Client: A helix on my target presents a phenylalanine to my nanobody. The target is a putative 50S ribosomal protein L7Ae from Spiroplasma.

Target sequence: MDEKGYNYLGLAMKARKISTGSTLLEQIKKKKVFLVLSVKTMGQTQEKRFSQKCFFYQIPYFNLLNETTLYEKLGINNIKVFGITDINLAKQIIGLITM

Starting nanobody: QVQLVETGGGLVQAGGSLRLSCVASGGTSIIYSMGWFRQAPGKERDFVAGINLRNGNTYYQDSVKGRFTISRDNAKNTVYLQMNSLKPEDTAVYYCKALVLYLEGSWVSESVWGRGTLVTVSS

The two are predicted to dock like this:
């Protein structure tokens, strides 16, 4: 994902339009999440867990985030999976990923 | 629009094997994930196996792990389900599902389903 994609992720965080941590899977089940992004280096067990849930609940899932870039651009070092809860922000990010 | 066609179903004895195929066609814009569900008579449609088409990662329901293998052939827009060591409880209609990005209007993603292929496992 390019610099523009990380800027949109940062905007989503500032606007409180993300879901992380222990509530993310429940919000996926409730269809409150329009896009899930994870770091490339996430452990295989968690990777499969989110892949399966996103497949079941019809939510786009991409394991493409770089941990170094998350830290350098956004100050993030303890979050590995992000749910985007705003459809317009999700569409912007998906557009950048699929260019 | 995306269309899915399943093939490979049939009658097989317990312990036998079958290979299901799902061919995607009809302007396959951005299909980002595919997989299989099954529905036995009088039961809900249950997840069987899935594959992420970007990274190739696969995931399975516990009851089929070690017996079923999902795979893909990107050149043919096809996903396969190799079913080994079949049991009578595997009898069901098997449905292919694809997740397609759809960014027009108020939608992000849609599910596309095939018609299903019947698998019957006799004892």
């Amino acid at each position: 994902m390019d610099e523009k994609g990380y800027n949109y992720l940062g905007l989503a965080m500032k606007a409180r339009k993300i879901s992380t941590g222990s509530t993310l899977l429940e919000q996926i089940k409730k269809k409150k999440v329009f896009l899930v992004l994870s770091v490339k280096t996430m452990g295989q067990t968690q990777e499969k867990r989110f892949s399966q849930k996103c497949f079941f609940y019809q939510i786009p899932y991409f394991n493409l985030l770089n941990e170094t870039t998350l830290y350098e651009k956004l100050g993030i070092n303890n979050i590995k999976v992000f749910g985007i809860t705003d459809i317009n922000l999700a569409k912007q990010i998906i557009g950048l990923i699929t260019m | 629009q995306v269309q899915l066609v399943e093939t490979g179903g049939g009658l097989v004895q317990a312990g036998g094997s079958l290979r299901l195929s799902c061919v995607a066609s009809g302007g396959t814009s951005i299909i980002y994930s595919m997989g299989w569900f099954r529905q036995a008579p009088g039961k809900e449609r249950d997840f069987v196996a899935g594959i992420n088409l970007r990274n190739g990662n696969t995931y399975y329901q516990d009851s089929v792990k070690g017996r079923f293998t999902i795979s893909r052939d990107n050149a043919k827009n096809t996903v396969y389900l190799q079913m080994n060591s079949l049991k009578p409880e595997d009898t069901a209609v098997y449905y292919c599902k694809a997740l397609v990005l759809y960014l027009e209007g108020s939608w992000v993603s849609e599910s596309v389903w095939g018609r299903g292929t019947l698998v019957t496992v006799s004892s």

Consultant: That is the target's Phe55, numbering each chain sequentially rather than by an antibody scheme. All structures here are predicted, and effects on binding are computed from them, not measured.

Client: What is the net effect on binding of p.Ser33Tyr with p.Tyr59Gly in the nanobody?

Consultant: A large predicted loss. Ser33 in CDR1 and Tyr59 in CDR2 both start against target Phe55. The mutant has no reliable pose, perhaps because one ring crowds that spot while another disappears.

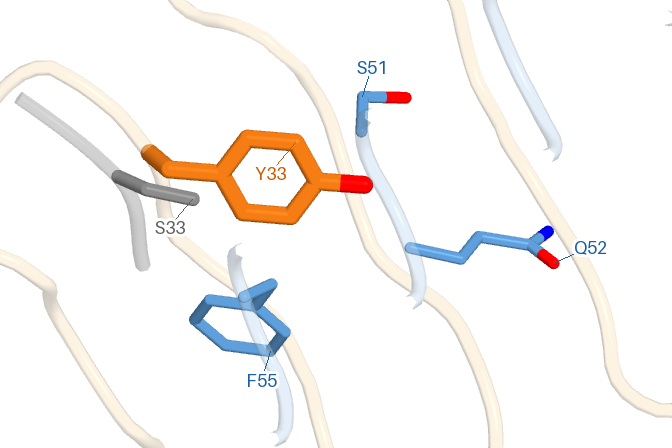
Position of p.Ser33Tyr near target Ser51, Gln52 and Phe55, with the old side chain gray, the new orange and target residues blue. Throughout, dashed lines are the polar contacts of just the one model drawn; some don't hold up in repeat predictions, and the text doesn't count them.

Client: Consider p.Met34Val, p.Arg54Gly and p.Asn57Val. Do they raise, lower or preserve binding?

Consultant: They lower it, by prediction. Gly54 gives up arginine's contact with target Phe62, and Val57 trades a hydrogen bond to target Glu47 for packing. Val34 stays marginal. The blame cannot be separated.

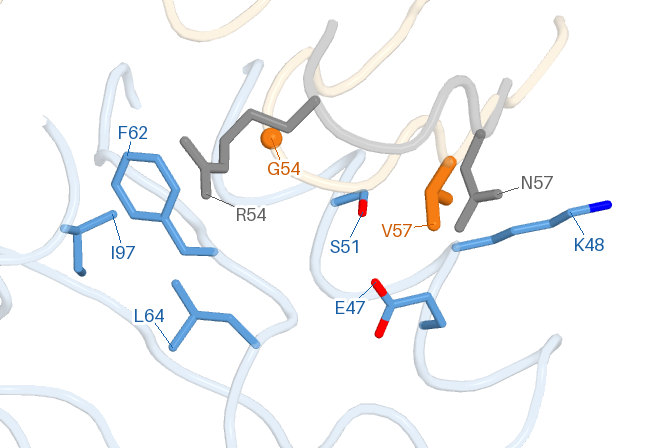
Swaps p.Asn57Val and p.Arg54Gly, with target Glu47, Lys48 and Phe62.

Client: True or false: p.Asn57Gly with p.Tyr59Leu boosts affinity.

Consultant: False; predicted affinity plunges, and the pose is uncertain. Glycine cannot make Asn57's bond to target Glu47, and leucine may cover target Ser51, Gln52 and Phe55 less well than tyrosine.

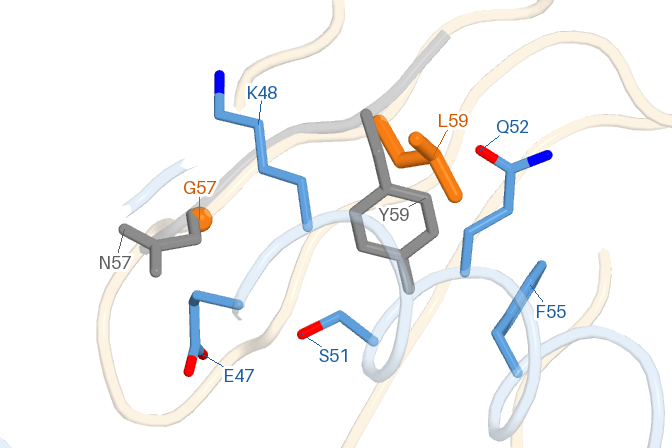
Swaps p.Tyr59Leu and p.Asn57Gly laid onto the earlier pose, with target Glu47, Gln52 and Phe55.

Client: If built, would a mutant with p.Glu104Lys, p.Ser106Ala and p.Val108Ser beat the starting design?

Consultant: Probably not; it is expected to fall short. In CDR3, positions 104 and 106 only graze the target, but Val108 nestles among its Phe34, Pro60, Lys91 and Ile94. Serine, possibly too small, loses that packing, and the loop's backbone bonds to target Lys91 go too.

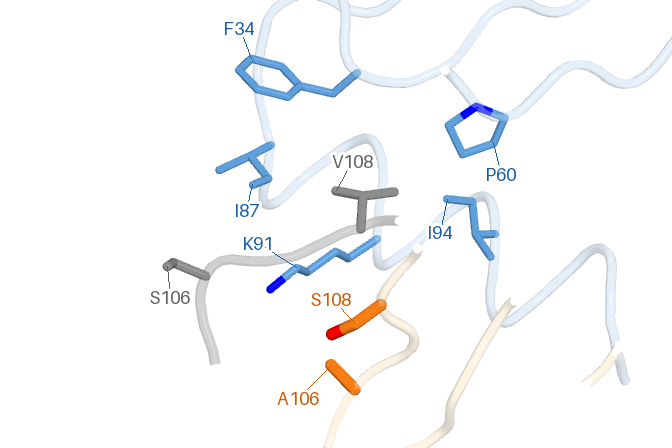
Swaps p.Val108Ser and p.Ser106Ala, with target Phe34, Pro60, Lys91 and Ile94.

Client: Frankly, are p.Ser33Phe, p.Arg54Pro and p.Ser106Leu bad news?

Consultant: Yes, modelled binding suffers badly, with no trustworthy pose. A ring at 33 may crowd target Phe55, and proline may distort CDR2 beside target Phe62. Ser106 has little contact to lose.

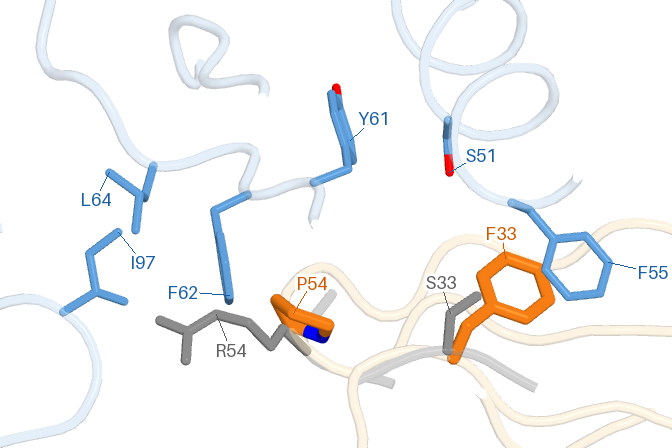
Swaps p.Arg54Pro and p.Ser33Phe, with target Phe55 and Phe62.

Client: Is the p.Arg54Lys, p.Lys97Pro mutant predicted to bind more strongly?

Consultant: No, far more weakly, and its placement is unresolved. The change at 54 is conservative, so I suspect proline, which cannot reproduce Lys97's hydrogen bonds from CDR3 to the backbone of target Phe55 and Phe56.

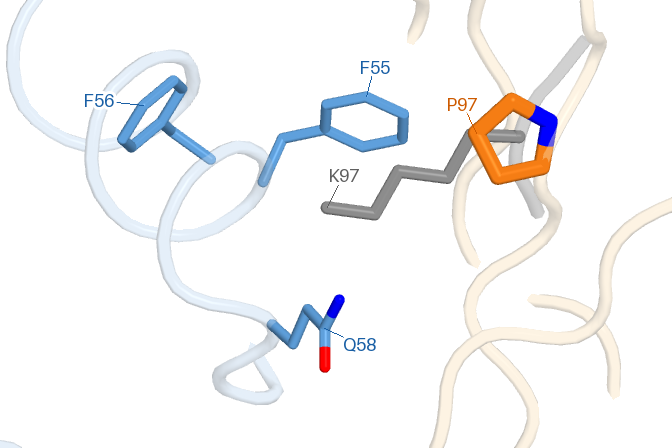
Swap p.Lys97Pro, with target Phe55, Phe56 and Gln58.

Client: What is the net effect of p.Gly35Trp, p.Tyr59His and p.Val108Ile?

Consultant: A predicted loss. Trp35 reaches target Phe55 and Phe56, but the pose shifts and framework Phe37 loses both. His59 lets go of target Ser51, while Ile108 leaves target Pro60 for Ile87 and Ala90. Added bulk seems to displace existing contacts.

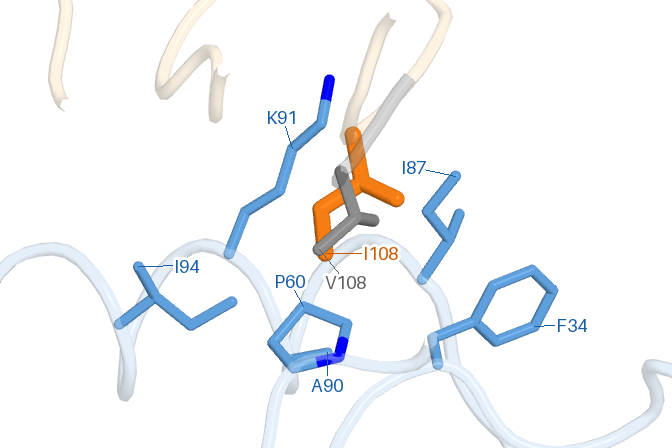
Swap p.Val108Ile, with target Phe34, Pro60, Ile87 and Ala90.

Client: Consider p.Met34Val, p.Trp107Arg and p.Val108Thr. Is binding raised, lowered or preserved?

Consultant: Raised, in the prediction, making this the current lead. Threonine, shaped like valine, keeps the packing on target Phe34, Pro60 and Ile94 and adds a hydrogen bond to that phenylalanine's backbone. This plausibly helps, though the peripheral swaps at 34 and 107 may contribute.

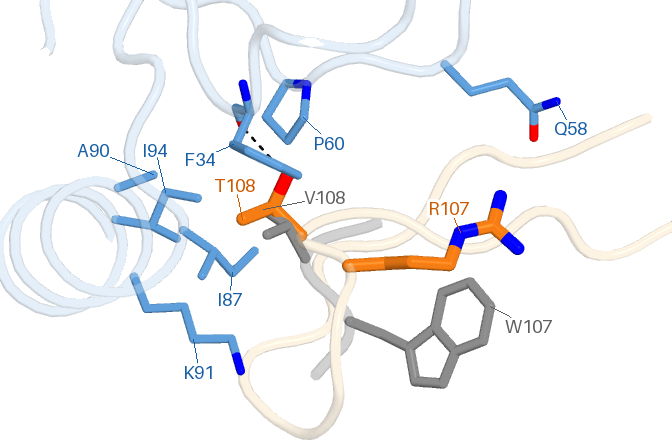
Swaps p.Val108Thr and p.Trp107Arg, with target Phe34, Pro60, Ile87 and Ile94.

Client: True or false: adding p.Asn52Asp and p.Leu99Ile boosts affinity.

Consultant: False; computed affinity drops steeply, with no dependable pose. Leu99 rests on target Phe55 and Gln58, where isoleucine's earlier branch may fit poorly. Aspartate also puts a charge near target Ser51 and Tyr61, which Asn52 brushes.

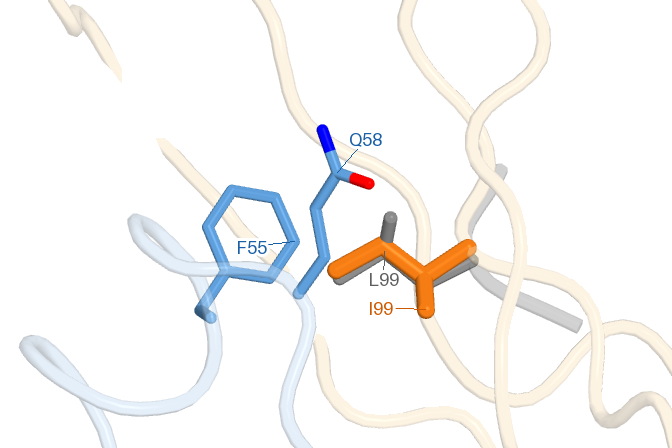
Swap p.Leu99Ile, with target Phe55 and Gln58.

Client: Would p.Asn55Ser with p.Asn57Val beat the current lead?

Consultant: Most likely yes, the predictions say, so both swaps carry forward. Ser55 gives up hydrogen bonds to target Glu47 and Asn63. Val57 also drops a bond to that glutamate, lying against it and target Lys48 instead, whose carbon stems may suit valine. Since Val57 also appears in an earlier weaker mutant, context evidently matters.

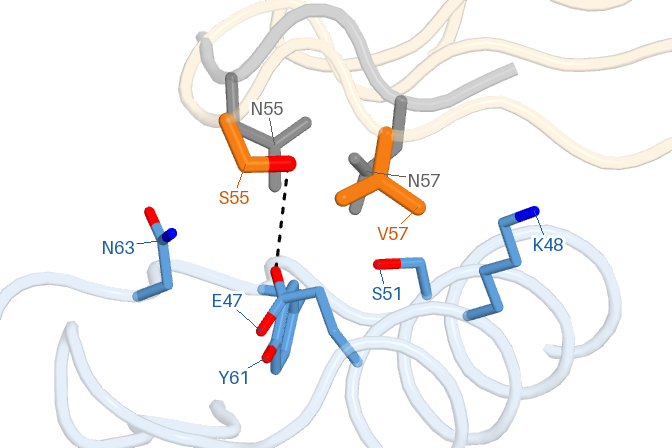
Swaps p.Asn57Val and p.Asn55Ser, with target Glu47, Lys48 and Asn63.

Client: Are p.Val57Ile, p.Tyr59Phe and p.Ser109Tyr bad news?

Consultant: Yes, predicted binding suffers greatly. Ile57 loses target Lys48, Phe59 keeps tyrosine's packing, and Tyr109 bonds to target Phe34's backbone. Elsewhere Leu101 leaves target Phe62 and Leu103 loses its bond to target Lys91, suggesting that CDR3 is disturbed.

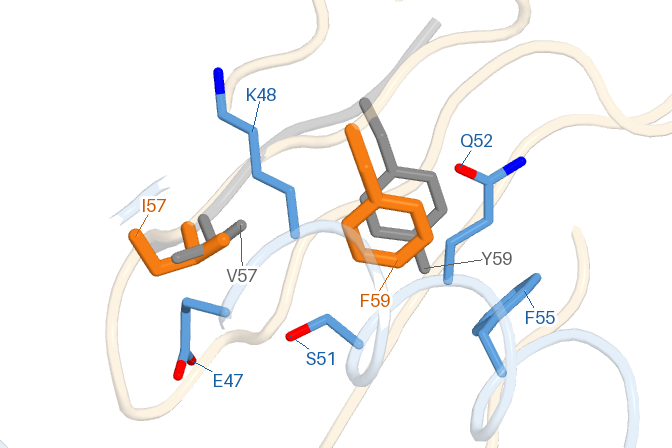
Swaps p.Tyr59Phe and p.Val57Ile, with target Glu47, Lys48, Gln52 and Phe55.

Client: Is the p.Ser33Tyr, p.Ser106Gly, p.Ser109Thr mutant predicted to bind more strongly?

Consultant: No, much more weakly. Tyr33 still meets target Phe55, Gly106 stays peripheral, and Thr109 adds target Gln58 to Pro60. Those contacts hardly explain the drop, though every mutant with a ring at 33 fares badly.

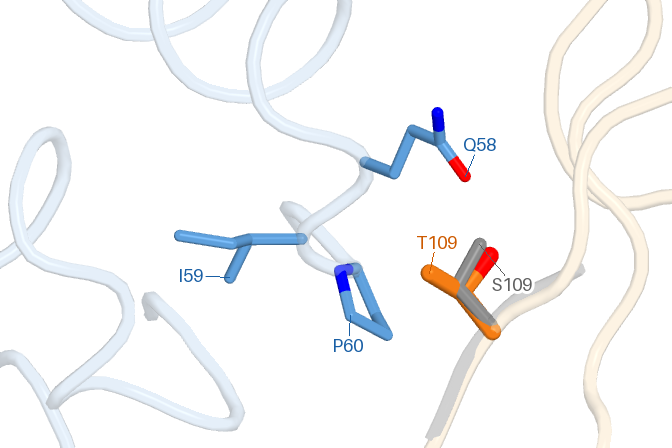
Swap p.Ser109Thr, with target Gln58, Ile59 and Pro60.

Client: What is the net effect of p.Tyr32Asn with p.Ser111Asp?

Consultant: A predicted gain, and this becomes the current lead. Asn32 loses target Ile59 but stays on Pro60 and bonds to the backbone of target Tyr61, a strand residue that may suit a small amide. Asp111 keeps serine's bond to target Gln58 and adds packing. Either could be responsible.

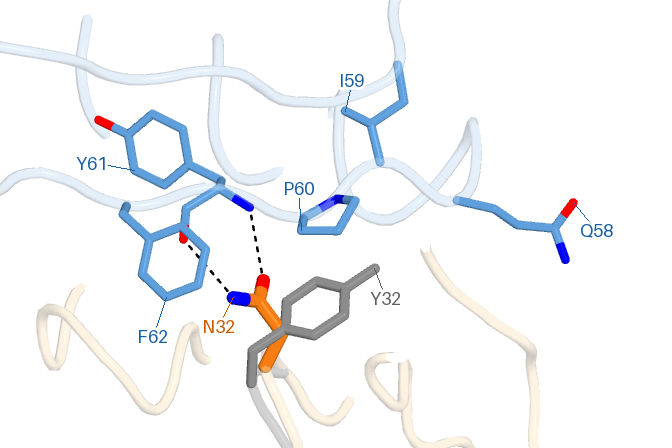
Swap p.Tyr32Asn, with target Ile59, Pro60 and Tyr61.

Client: Consider p.Asn52Tyr, p.Thr58Tyr and p.Arg107Gly. What happens to binding?

Consultant: It is expected to fall sharply. Tyr52 replaces asparagine's bond to target Tyr61's backbone with bonds to the backbone of target Ser51 and Phe55. Tyr58 bonds through its own backbone to target Lys48, and Gly107 stays marginal. Ser55 and Val57 lose contacts, so the rings may unsettle CDR2.

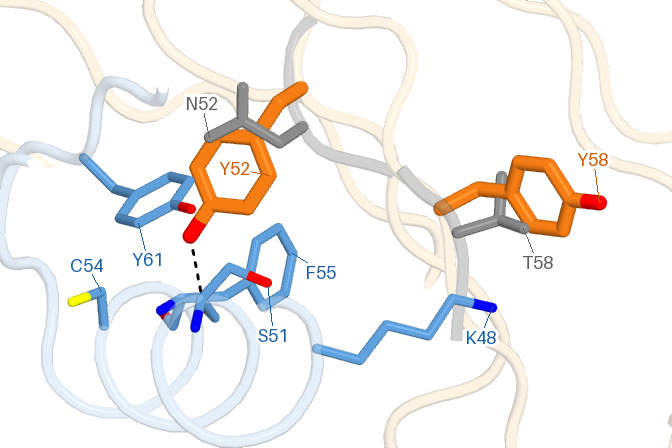
Swaps p.Asn52Tyr and p.Thr58Tyr, with target Lys48, Ser51, Phe55 and Tyr61.

Client: True or false: p.Arg54Ala with p.Gly105Asp boosts affinity.

Consultant: False; predicted affinity stays about level, and the current lead stands. Alanine still touches target Phe62, so arginine's charge seems dispensable. Asp105 loses the backbone bond to target Lys91, but neighboring Glu104 picks one up.

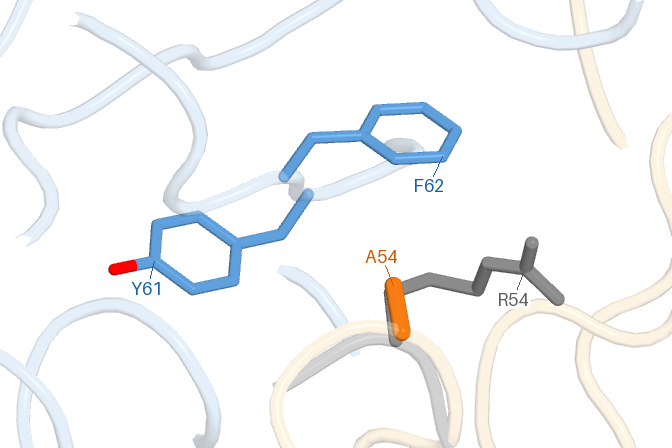
Swap p.Arg54Ala, with target Tyr61 and Phe62.

Client: Would p.Gly35Val with p.Thr58Gln beat the current lead?

Consultant: Probably not; it falls far short in the prediction, without a convincing pose. Gly35 only skims target Phe55, and Thr58 target Lys48, so lost contacts explain little. There may be no room for a side chain at 35.

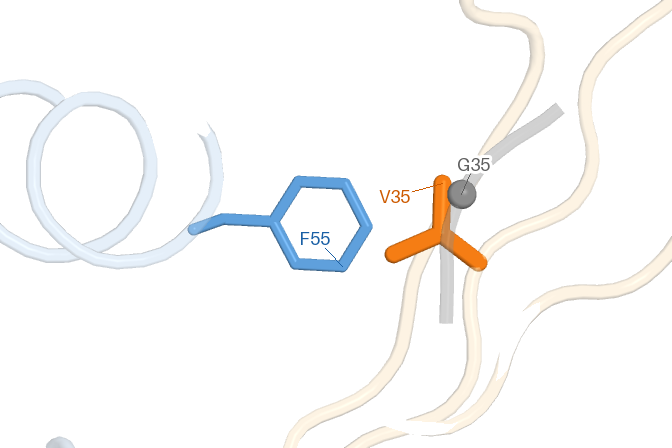
Swap p.Gly35Val, with target Phe55.

Client: Are p.Asn32Tyr, p.Ser55Trp and p.Glu104Tyr bad news?

Consultant: Yes, modelled binding suffers heavily, and no clear pose emerges. Asn32's amide beside target Tyr61 is gone, but earlier leads accommodate Tyr32. That points toward tryptophan crowding target Asn63, or the new ring near target Lys91.

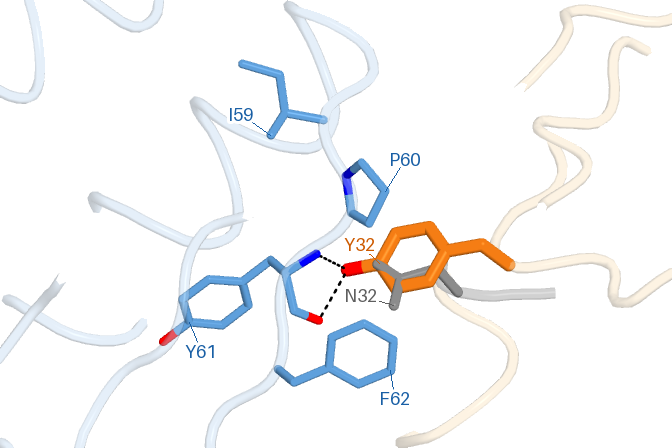
Swap p.Asn32Tyr, with target Pro60 and Tyr61.

Client: Is the p.Asn32Leu, p.Val57Ser, p.Ser106Ile mutant predicted to bind more strongly?

Consultant: No, more weakly. Leu32 lies on target Pro60 and Phe62 but cannot bond to Tyr61's backbone, and the nanobody's Asn52 loses its bond there too. Ser57 trades packing for a bond to target Glu47, while Ile106 remains marginal.

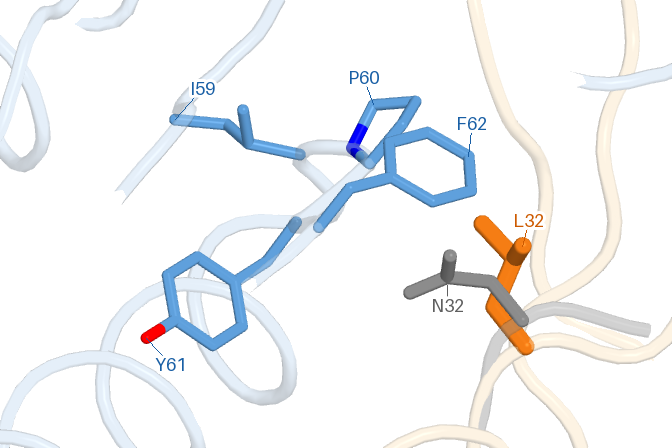
Swap p.Asn32Leu, with target Pro60, Tyr61 and Phe62.

Client: Which design comes out best?

Consultant: The one carrying p.Tyr32Asn, p.Met34Val, p.Asn55Ser, p.Asn57Val, p.Trp107Arg, p.Val108Thr and p.Ser111Asp. Its interface is confidently modelled, and it is predicted to bind far better than the start.

Final nanobody: QVQLVETGGGLVQAGGSLRLSCVASGGTSIINSVGWFRQAPGKERDFVAGINLRSGVTYYQDSVKGRFTISRDNAKNTVYLQMNSLKPEDTAVYYCKALVLYLEGSRTSEDVWGRGTLVTVSS

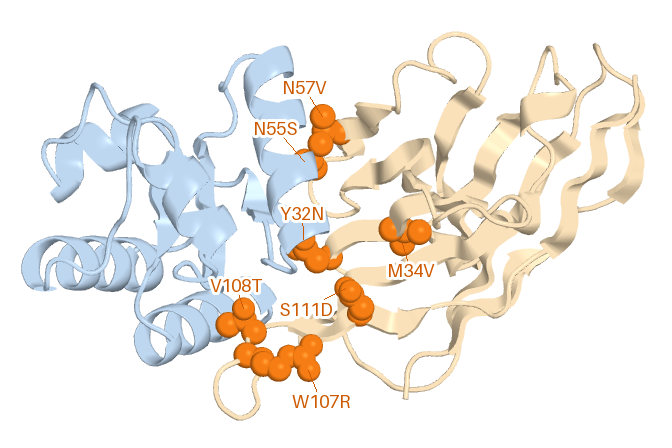
The final complex, target pale blue and nanobody pale orange, with side chains that differ from the start as orange spheres.

Client: So what does this target want?

Consultant: The predictions favor surrounding target Phe55 with the nanobody's small Ser33, aromatic Phe37 and Phe47, and long Lys97 and Leu99, while keeping Gly35 and Tyr59 nearby. They favor compact polar side chains that reach the target's backbone: Asn32 and Asn52 for its Tyr61, and Thr108 for its Phe34. Leucines at 101 and 103 cover target Pro60, Phe62, Lys91 and Ile94, Val57 suits target Glu47 and Lys48, and Asp111 suits target Gln58.

They disfavor mutants with rings at 33, 52, 55 or 109, bulk at 35, or proline at 54 or 97, though these swaps never come alone. Above all, they argue against adding bulk that gains a contact by displacing its neighbors.